Q: How can a nanobody cover an exposed tryptophan and phenylalanine while also satisfying the acidic side chains around them? That is the problem at this mostly helical site on an importin N-terminal domain-containing protein from Mesangiospermae.

The target sequence, possibly just one domain: MAANVDRDKQWLIECLTATLDTNRDVRSFAEAALHQASLQPGFAVALAGITANKELPLGLRQISLL

The starting nanobody: DVQLVESGGGLVQPGGSLRLSCAASGRTSSIKAMGWFRQAPGKEREFIGAIELRGGVTYYAVSEKGRFTISRDNSKNTLYLQMNSLRPEDTAVYYCAAGKSSFSILRPEGVDYWGQGTLVTVSS

Here is the predicted structure of the unmutated complex.
Amino acid sequence: MAANVDRDKQWLIECLTATLDTNRDVRSFAEAALHQASLQPGFAVALAGITANKELPLGLRQISLL
Amino acid sequence: DVQLVESGGGLVQPGGSLRLSCAASGRTSSIKAMGWFRQAPGKEREFIGAIELRGGVTYYAVSEKGRFTISRDNSKNTLYLQMNSLRPEDTAVYYCAAGKSSFSILRPEGVDYWGQGTLVTVSS
């Protein structure tokens, strides 16, 4: 329950972080993973949780709004 | 604490096909991505492709031109590389790779575990 929510959020954070990587291929890989995830129910809610989390870097919170 | 064992390498004629396997064992729950690299004599280790294990998304090096396909058997912790239309320049040692990070595996320094390699020789 709580562990599942944390794992889903942590995976999304990992994806979003990778979209900021200096390596183009790392960014493209992460974008493909995010695209696939965006087709699943609950994606917007999970993303909103990242946007609202003041413990996360500002840049990460900003890209979660897209 | 993770072991990767490749198999399926060998001698094949140009135009032929091979399927490589990589069996993962040990503390495999820590692995978030798996992939394939190759290294021809005198060259740097070259990325082929990878799969991110949570979502199942694959990513391939542009140079592969659609001849190679990565797949996995979720129940057996086994990664496959299907290679078609093989050419002499595909001759190399092929390495299975695994990473604790989902997307850094595309670089050799982002790989946490390497297999021992399996030799593929494409020759008449």

A: Every structure and binding outcome here is computed, and none comes from an assay. Numbering runs sequentially along each chain, without an antibody scheme. At the start, binder Phe103 in CDR3 lies against target Glu14, Cys15, Ala18, Phe29, Ala30 and Ala33, while CDR2 covers target Trp11 and Phe29. Binder Lys32, Arg54 and Arg107 form salt bridges with target Glu14, Asp8 and Asp21, respectively.

Q: The first round edits the binder with p.Ser101Tyr in CDR3. What happens?

A: The serine only grazes target Glu14. Predicted binding is unchanged, so the starting design remains the running best. Tyrosine makes the same marginal contact, suggesting that its ring finds nothing useful to cover.

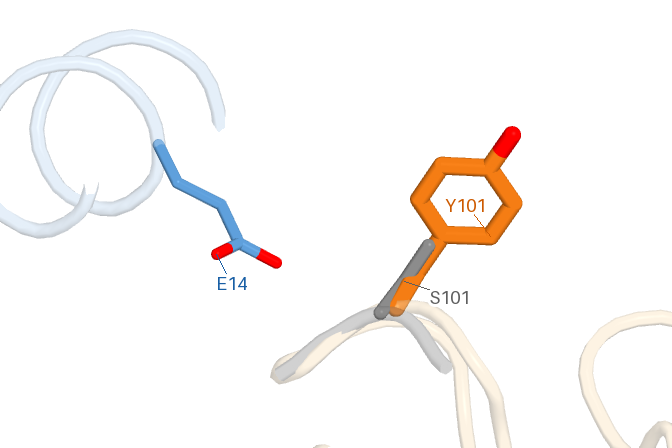
Binder p.Ser101Tyr is shown near target Glu14, with the old side chain gray, the new one orange and the target's residues blue. In every panel, a dashed line is a polar contact in that particular model; the text follows the consensus of the predictions, so the two can differ.

Q: What about p.Leu106Ala, further along CDR3?

A: The leucine rests on target Asp25 and Phe29. The variant ranks better and becomes the running best. Alanine touches target Asp25 and Val26, and binder framework residues Phe47 and Val62 now reach target Asp25 and Arg24, respectively, although binder Val57 leaves target Phe29. The smaller side chain may let the framework settle closer.

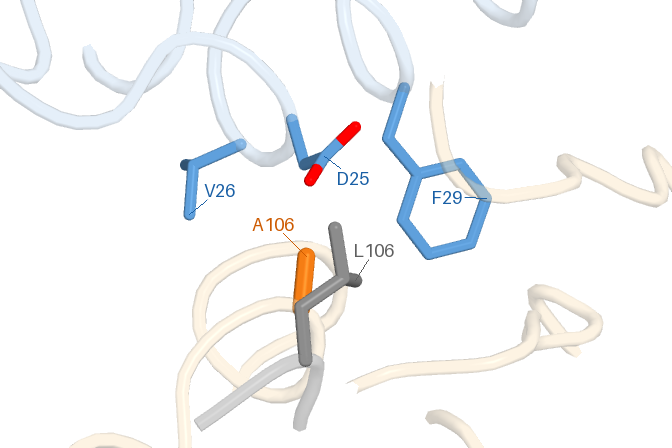
Binder p.Leu106Ala is shown with target Asp25, Val26 and Phe29.

Q: How does p.Glu52Tyr/p.Ser101Tyr/p.Ser102Lys fare?

A: Binder Glu52 in CDR2 hydrogen-bonds to target Trp11 and lies against it and Phe29. Binder Ser101 skims target Glu14, which binder Ser102 hydrogen-bonds through both backbone and side chain. Predicted binding is greatly reduced, and the edits are dropped. No reliable pose emerges. Since Tyr101 was tolerated earlier, lost hydrogen bonds or added bulk at binder positions 52 and 102 are likelier causes.

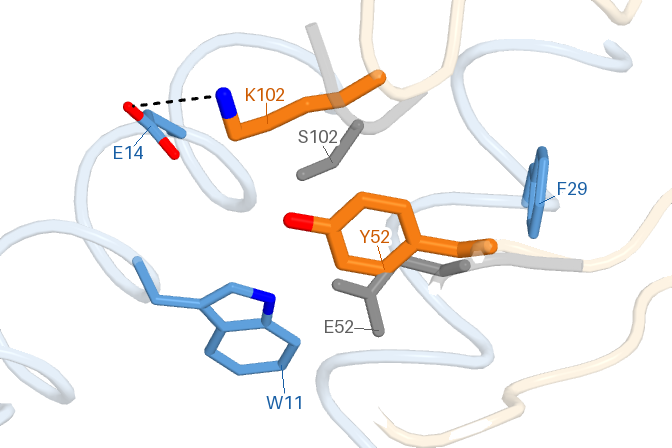
Binder p.Glu52Tyr and p.Ser102Lys appear with target Trp11, Glu14 and Phe29.

Q: And p.Ser101Asn?

A: Again the serine scarcely reaches target Glu14. The edit is predicted to be harmless, but brings no gain and is not kept. Asparagine stays just as peripheral.

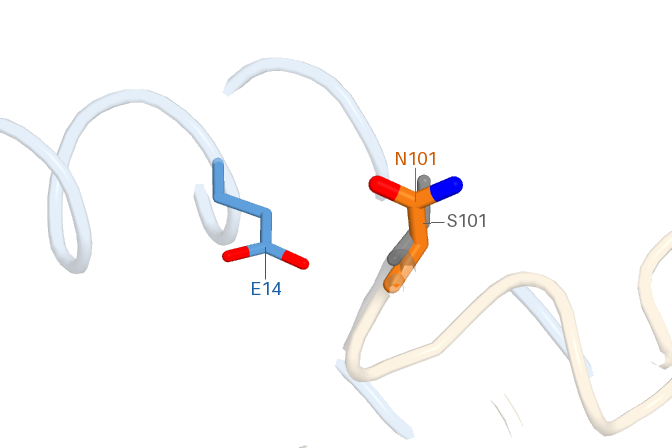
Binder p.Ser101Asn is drawn beside target Glu14.

Q: What comes of p.Ser101Phe/p.Ala106Arg/p.Arg107Thr, all in CDR3?

A: Binder Ser101 brushes target Glu14, and binder Ala106 sits on target Asp25 and Val26. Binder Arg107 pairs with target Asp21 and lies along Asn23 and Val26. This variant comes out far behind in the prediction and is discarded. It cannot be placed with confidence. Crowding at binder position 106 and loss of the neighboring salt bridge are both plausible, but the round cannot separate them.

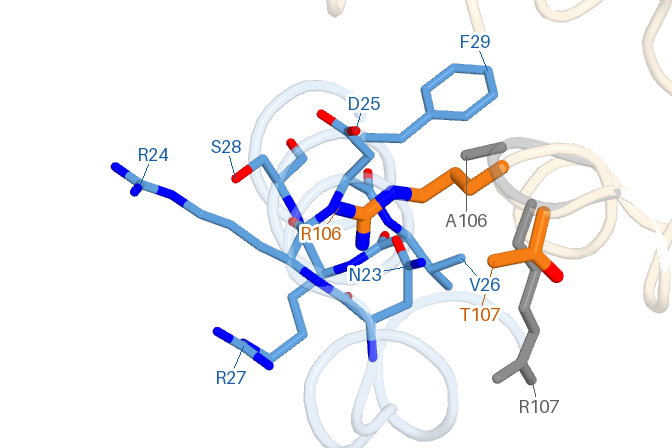
Binder p.Ala106Arg and p.Arg107Thr are laid onto the earlier design's pose, beside target Asn23 through Phe29.

Q: What does p.Gly55Phe/p.Ser104Leu/p.Ile105Val do?

A: Binder Gly55 in CDR2 makes a backbone hydrogen bond to target Gln36. In CDR3, Ser104 grazes target Val26 and Ile105 rests on target Phe29. The combination is a better predicted binder, and all three edits enter the running best. Binder Phe55 now lies on target Trp11, whereas binder Leu104 only skims target Asp21 and Val26, and binder Val105 hardly meets target Phe29. Binder Arg54 gains contact with target Arg7, and binder Val57 loses target Ala32. The new aromatic contact is an attractive explanation, though no variant isolates it.

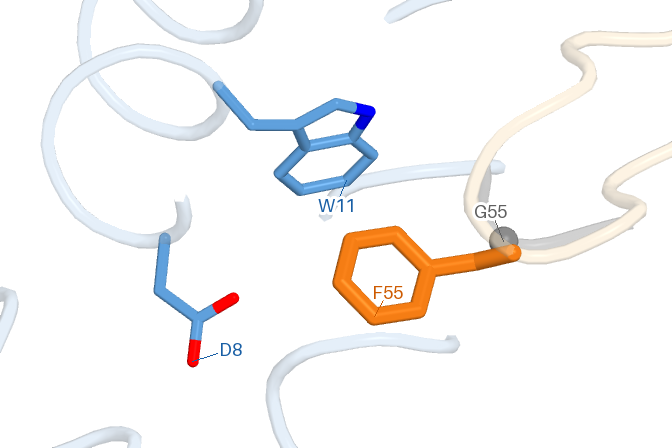
Binder p.Gly55Phe is shown with target Asp8 and Trp11.

Q: Next is p.Tyr59Phe in CDR2. How does it compare?

A: The tyrosine hydrogen-bonds to target Asp25 and lies across Asp25, Ser28 and Phe29. The two designs rank about level, so tyrosine stays. Phenylalanine covers the same residues without the hydrogen bond, which suggests that the hydroxyl adds little.

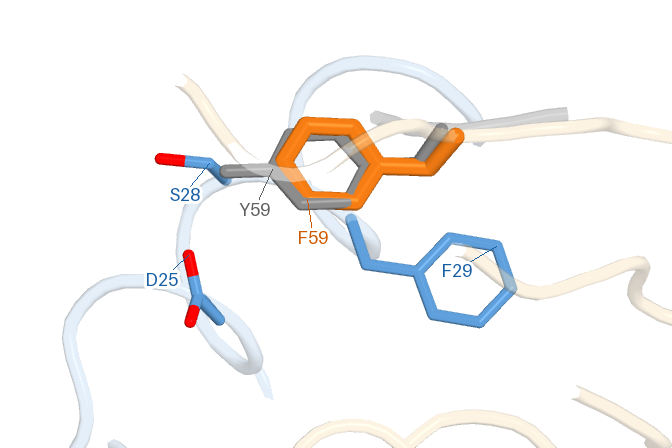
Binder p.Tyr59Phe appears with target Asp25, Ser28 and Phe29.

Q: And p.Arg54Ala, in the same loop?

A: The arginine forms a salt bridge with target Asp8 and leans on target Trp11 and Arg7, close to the latter's positive charge. Predicted binding is essentially unchanged, and arginine is retained. Alanine keeps only a faint touch on target Trp11, and binder Val62 loses its contact with target Arg24 and a backbone hydrogen bond to target Asp25. Perhaps the nearby repulsion offsets much of the salt bridge's value.

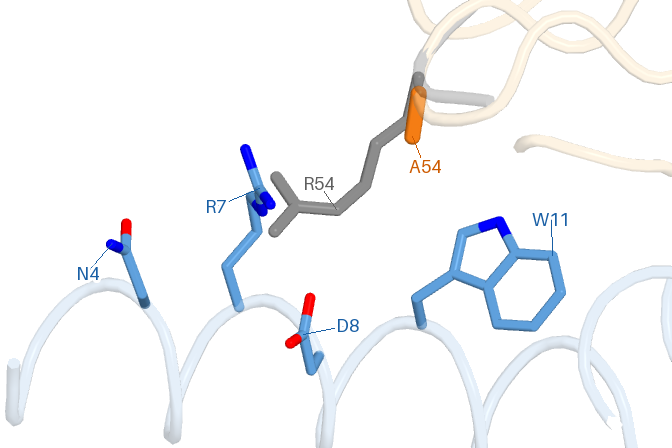
Binder p.Arg54Ala is drawn with target Asn4, Arg7, Asp8 and Trp11.

Q: What follows from p.Leu104Asn?

A: The leucine lightly brushes target Asp21 and Val26. The swap is predicted to be harmless, and the running best stands. Asparagine touches the same pair just as lightly, so hydrophobicity seems unimportant here.

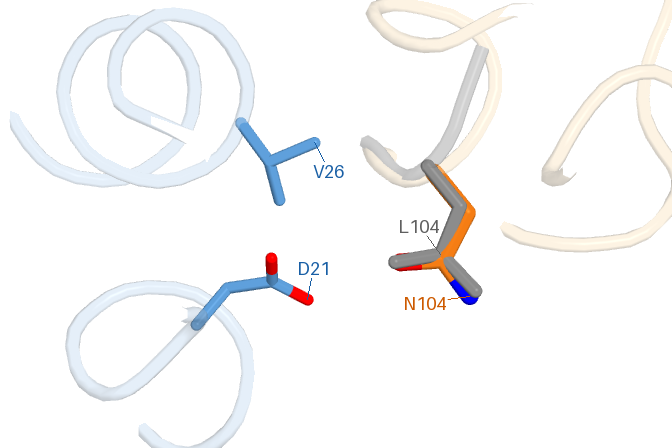
Binder p.Leu104Asn is shown near target Asp21 and Val26.

Q: How about p.Ala50Gln/p.Tyr59Asn/p.Ser102Arg?

A: Binder Ala50 in CDR2 touches target Phe29, binder Tyr59 spans target Asp25, Ser28 and Phe29, and binder Ser102 hydrogen-bonds to target Glu14. The result is a far poorer predicted binder and is set aside. With no trustworthy pose, the cause is uncertain. The edits may disturb both the cover over target Phe29 and the bonds to Glu14.

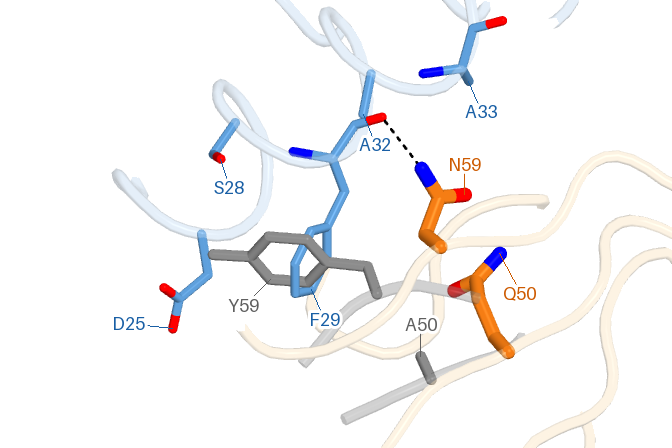
Binder p.Ala50Gln and p.Tyr59Asn appear with target Asp25, Ser28, Phe29, Ala32 and Ala33.

Q: What is the effect of p.Val105Gly?

A: The valine only just reaches target Phe29. The edit is predicted to be harmful, so valine stays. Glycine has no steady contact with the target. So small a loss hardly explains the result, but glycine's flexibility may loosen the loop that carries binder Phe103.

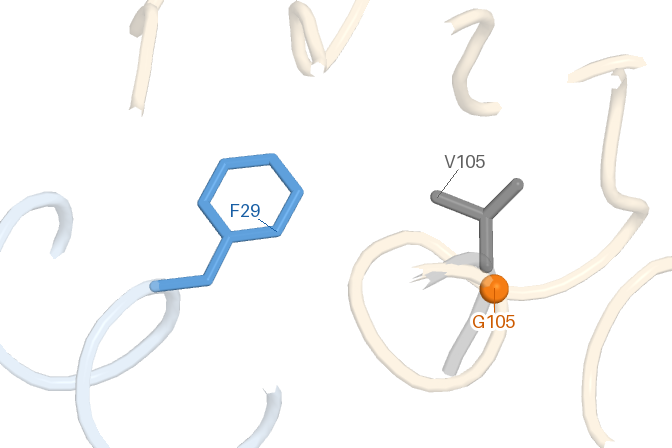
Binder p.Val105Gly is drawn beside target Phe29.

Q: Where does p.Tyr59Arg/p.Ser101His/p.Leu104Ile land?

A: Binder Tyr59 hydrogen-bonds to target Asp25 and covers it, Ser28 and Phe29. Binder Ser101 skims target Glu14, and binder Leu104 skims target Asp21 and Val26. The variant ranks worse and is not kept. Binder Arg59 hydrogen-bonds to target Ser28 and touches Ser28, Phe29 and Ala32, but leaves Asp25 despite their opposite charges. The other two positions remain marginal, so losing the ring is the likeliest cause, though it is not isolated.

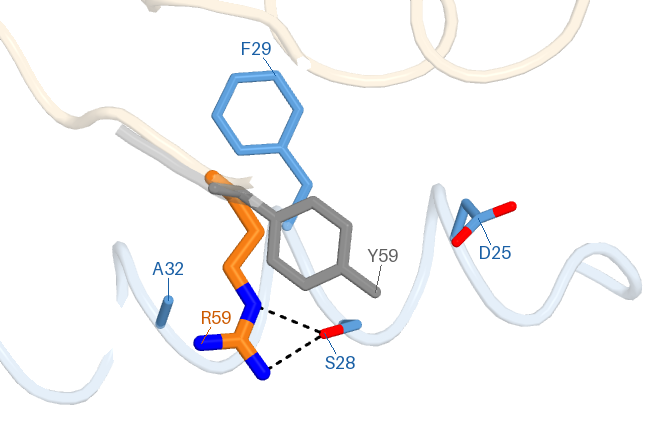
Binder p.Tyr59Arg is shown with target Asp25, Ser28, Phe29 and Ala32.

Q: What about p.Arg54Ile?

A: The arginine pairs with target Asp8 while lying against Arg7 and Trp11. Neither design comes out ahead in the prediction, so arginine remains. Isoleucine keeps contact with target Arg7 and Trp11, and binder Val62 again loses its hold on target Arg24 and Asp25. As with alanine, the salt bridge looks dispensable.

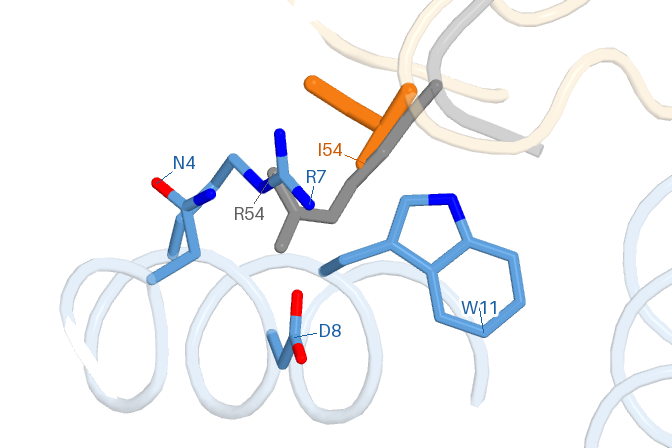
Binder p.Arg54Ile appears with target Asn4, Arg7, Asp8 and Trp11.

Q: How does p.Lys32His/p.Glu52Arg/p.Tyr59His turn out?

A: Binder Lys32 in CDR1 forms a salt bridge with target Glu14. Binder Glu52 and Tyr59 hydrogen-bond to target Trp11 and Asp25, respectively, and both touch target Phe29. Predicted binding is sharply reduced, leaving the running best in place. Binder His59 preserves the tyrosine's contacts, but His32 has no steady partner. Binder Arg52 still touches both target aromatics without the hydrogen bond, while binder Arg54 and Phe55 come away from target Trp11. The damage probably stems from binder position 32, 52 or both.

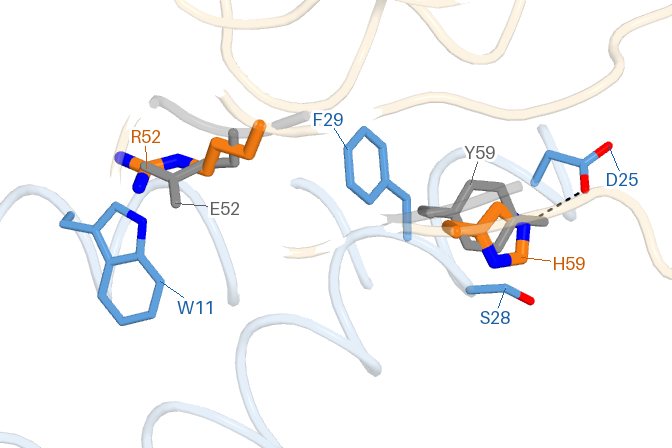
Binder p.Glu52Arg and p.Tyr59His are drawn with target Trp11, Asp25, Ser28 and Phe29.

Q: What does p.Ser101Asn do on the present running best?

A: The serine still only grazes target Glu14. This time predicted binding is improved, and the variant becomes the running best. Asparagine also only grazes that glutamate, and binder Val62 loses its backbone hydrogen bond to target Asp25, so the contacts do not explain the gain. As the edit was neutral earlier, its effect may depend on the intervening changes at binder positions 55, 104 and 105, or reflect variation in the prediction.

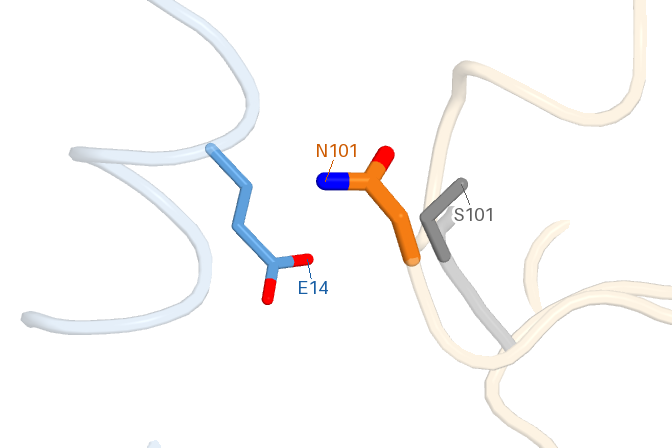
Binder p.Ser101Asn is shown next to target Glu14.

Q: And p.Ser30Ile in CDR1?

A: The serine has no lasting contact with the target. Predicted binding is unchanged, and the edit is left out. Isoleucine finds no partner either, presumably because the position lies outside the interface.

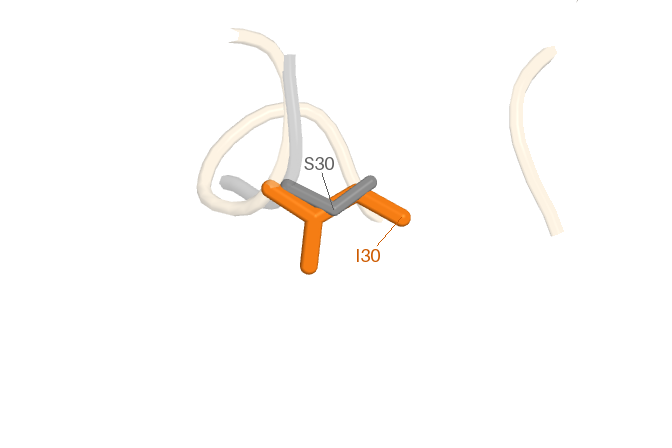
Binder p.Ser30Ile is shown with no target residue close enough to draw.

Q: Which design is best overall?

A: It carries p.Gly55Phe/p.Ser101Asn/p.Ser104Leu/p.Ile105Val/p.Leu106Ala. It ranks far better than the start, and its predicted interface is moderately confident.

Its sequence: DVQLVESGGGLVQPGGSLRLSCAASGRTSSIKAMGWFRQAPGKEREFIGAIELRFGVTYYAVSEKGRFTISRDNSKNTLYLQMNSLRPEDTAVYYCAAGKNSFLVARPEGVDYWGQGTLVTVSS

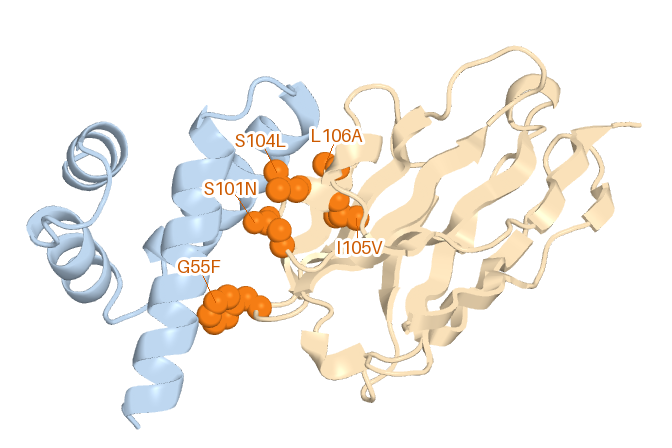
The whole final complex is shown with the target pale blue, the binder pale orange and the side chains that differ from the start as orange spheres.

Q: So what does this target want from a binder?

A: The predictions favor close cover of target Trp11 and Phe29, with polar partners for the surrounding acids. On the binder, Phe103 spans both target rings, although no round tests it. Around it sit a small Ala50, a hydrogen-bonding Glu52, an aromatic Phe55, a nonpolar Val57 and a ring at position 59, where tyrosine and phenylalanine serve alike. Binder Lys32 and Ser102 engage target Glu14, and binder Arg107 pairs with target Asp21.

Elsewhere on the binder, the predictions prefer alanine to leucine at 106 and valine to glycine at 105. Positions 30, 54 and 104 tolerate the single edits tried, and asparagine at 101 helps only in the later background. The predictions disfavor combinations that put bulky residues at 50, 52, 102 or 106, remove the ring at 59, or give up the salt bridges at 32 and 107. Those warnings come from grouped edits, so each position's share remains uncertain. Adding positive charge is no shortcut on this acidic surface: every combination that introduces lysine or arginine comes out behind in the prediction.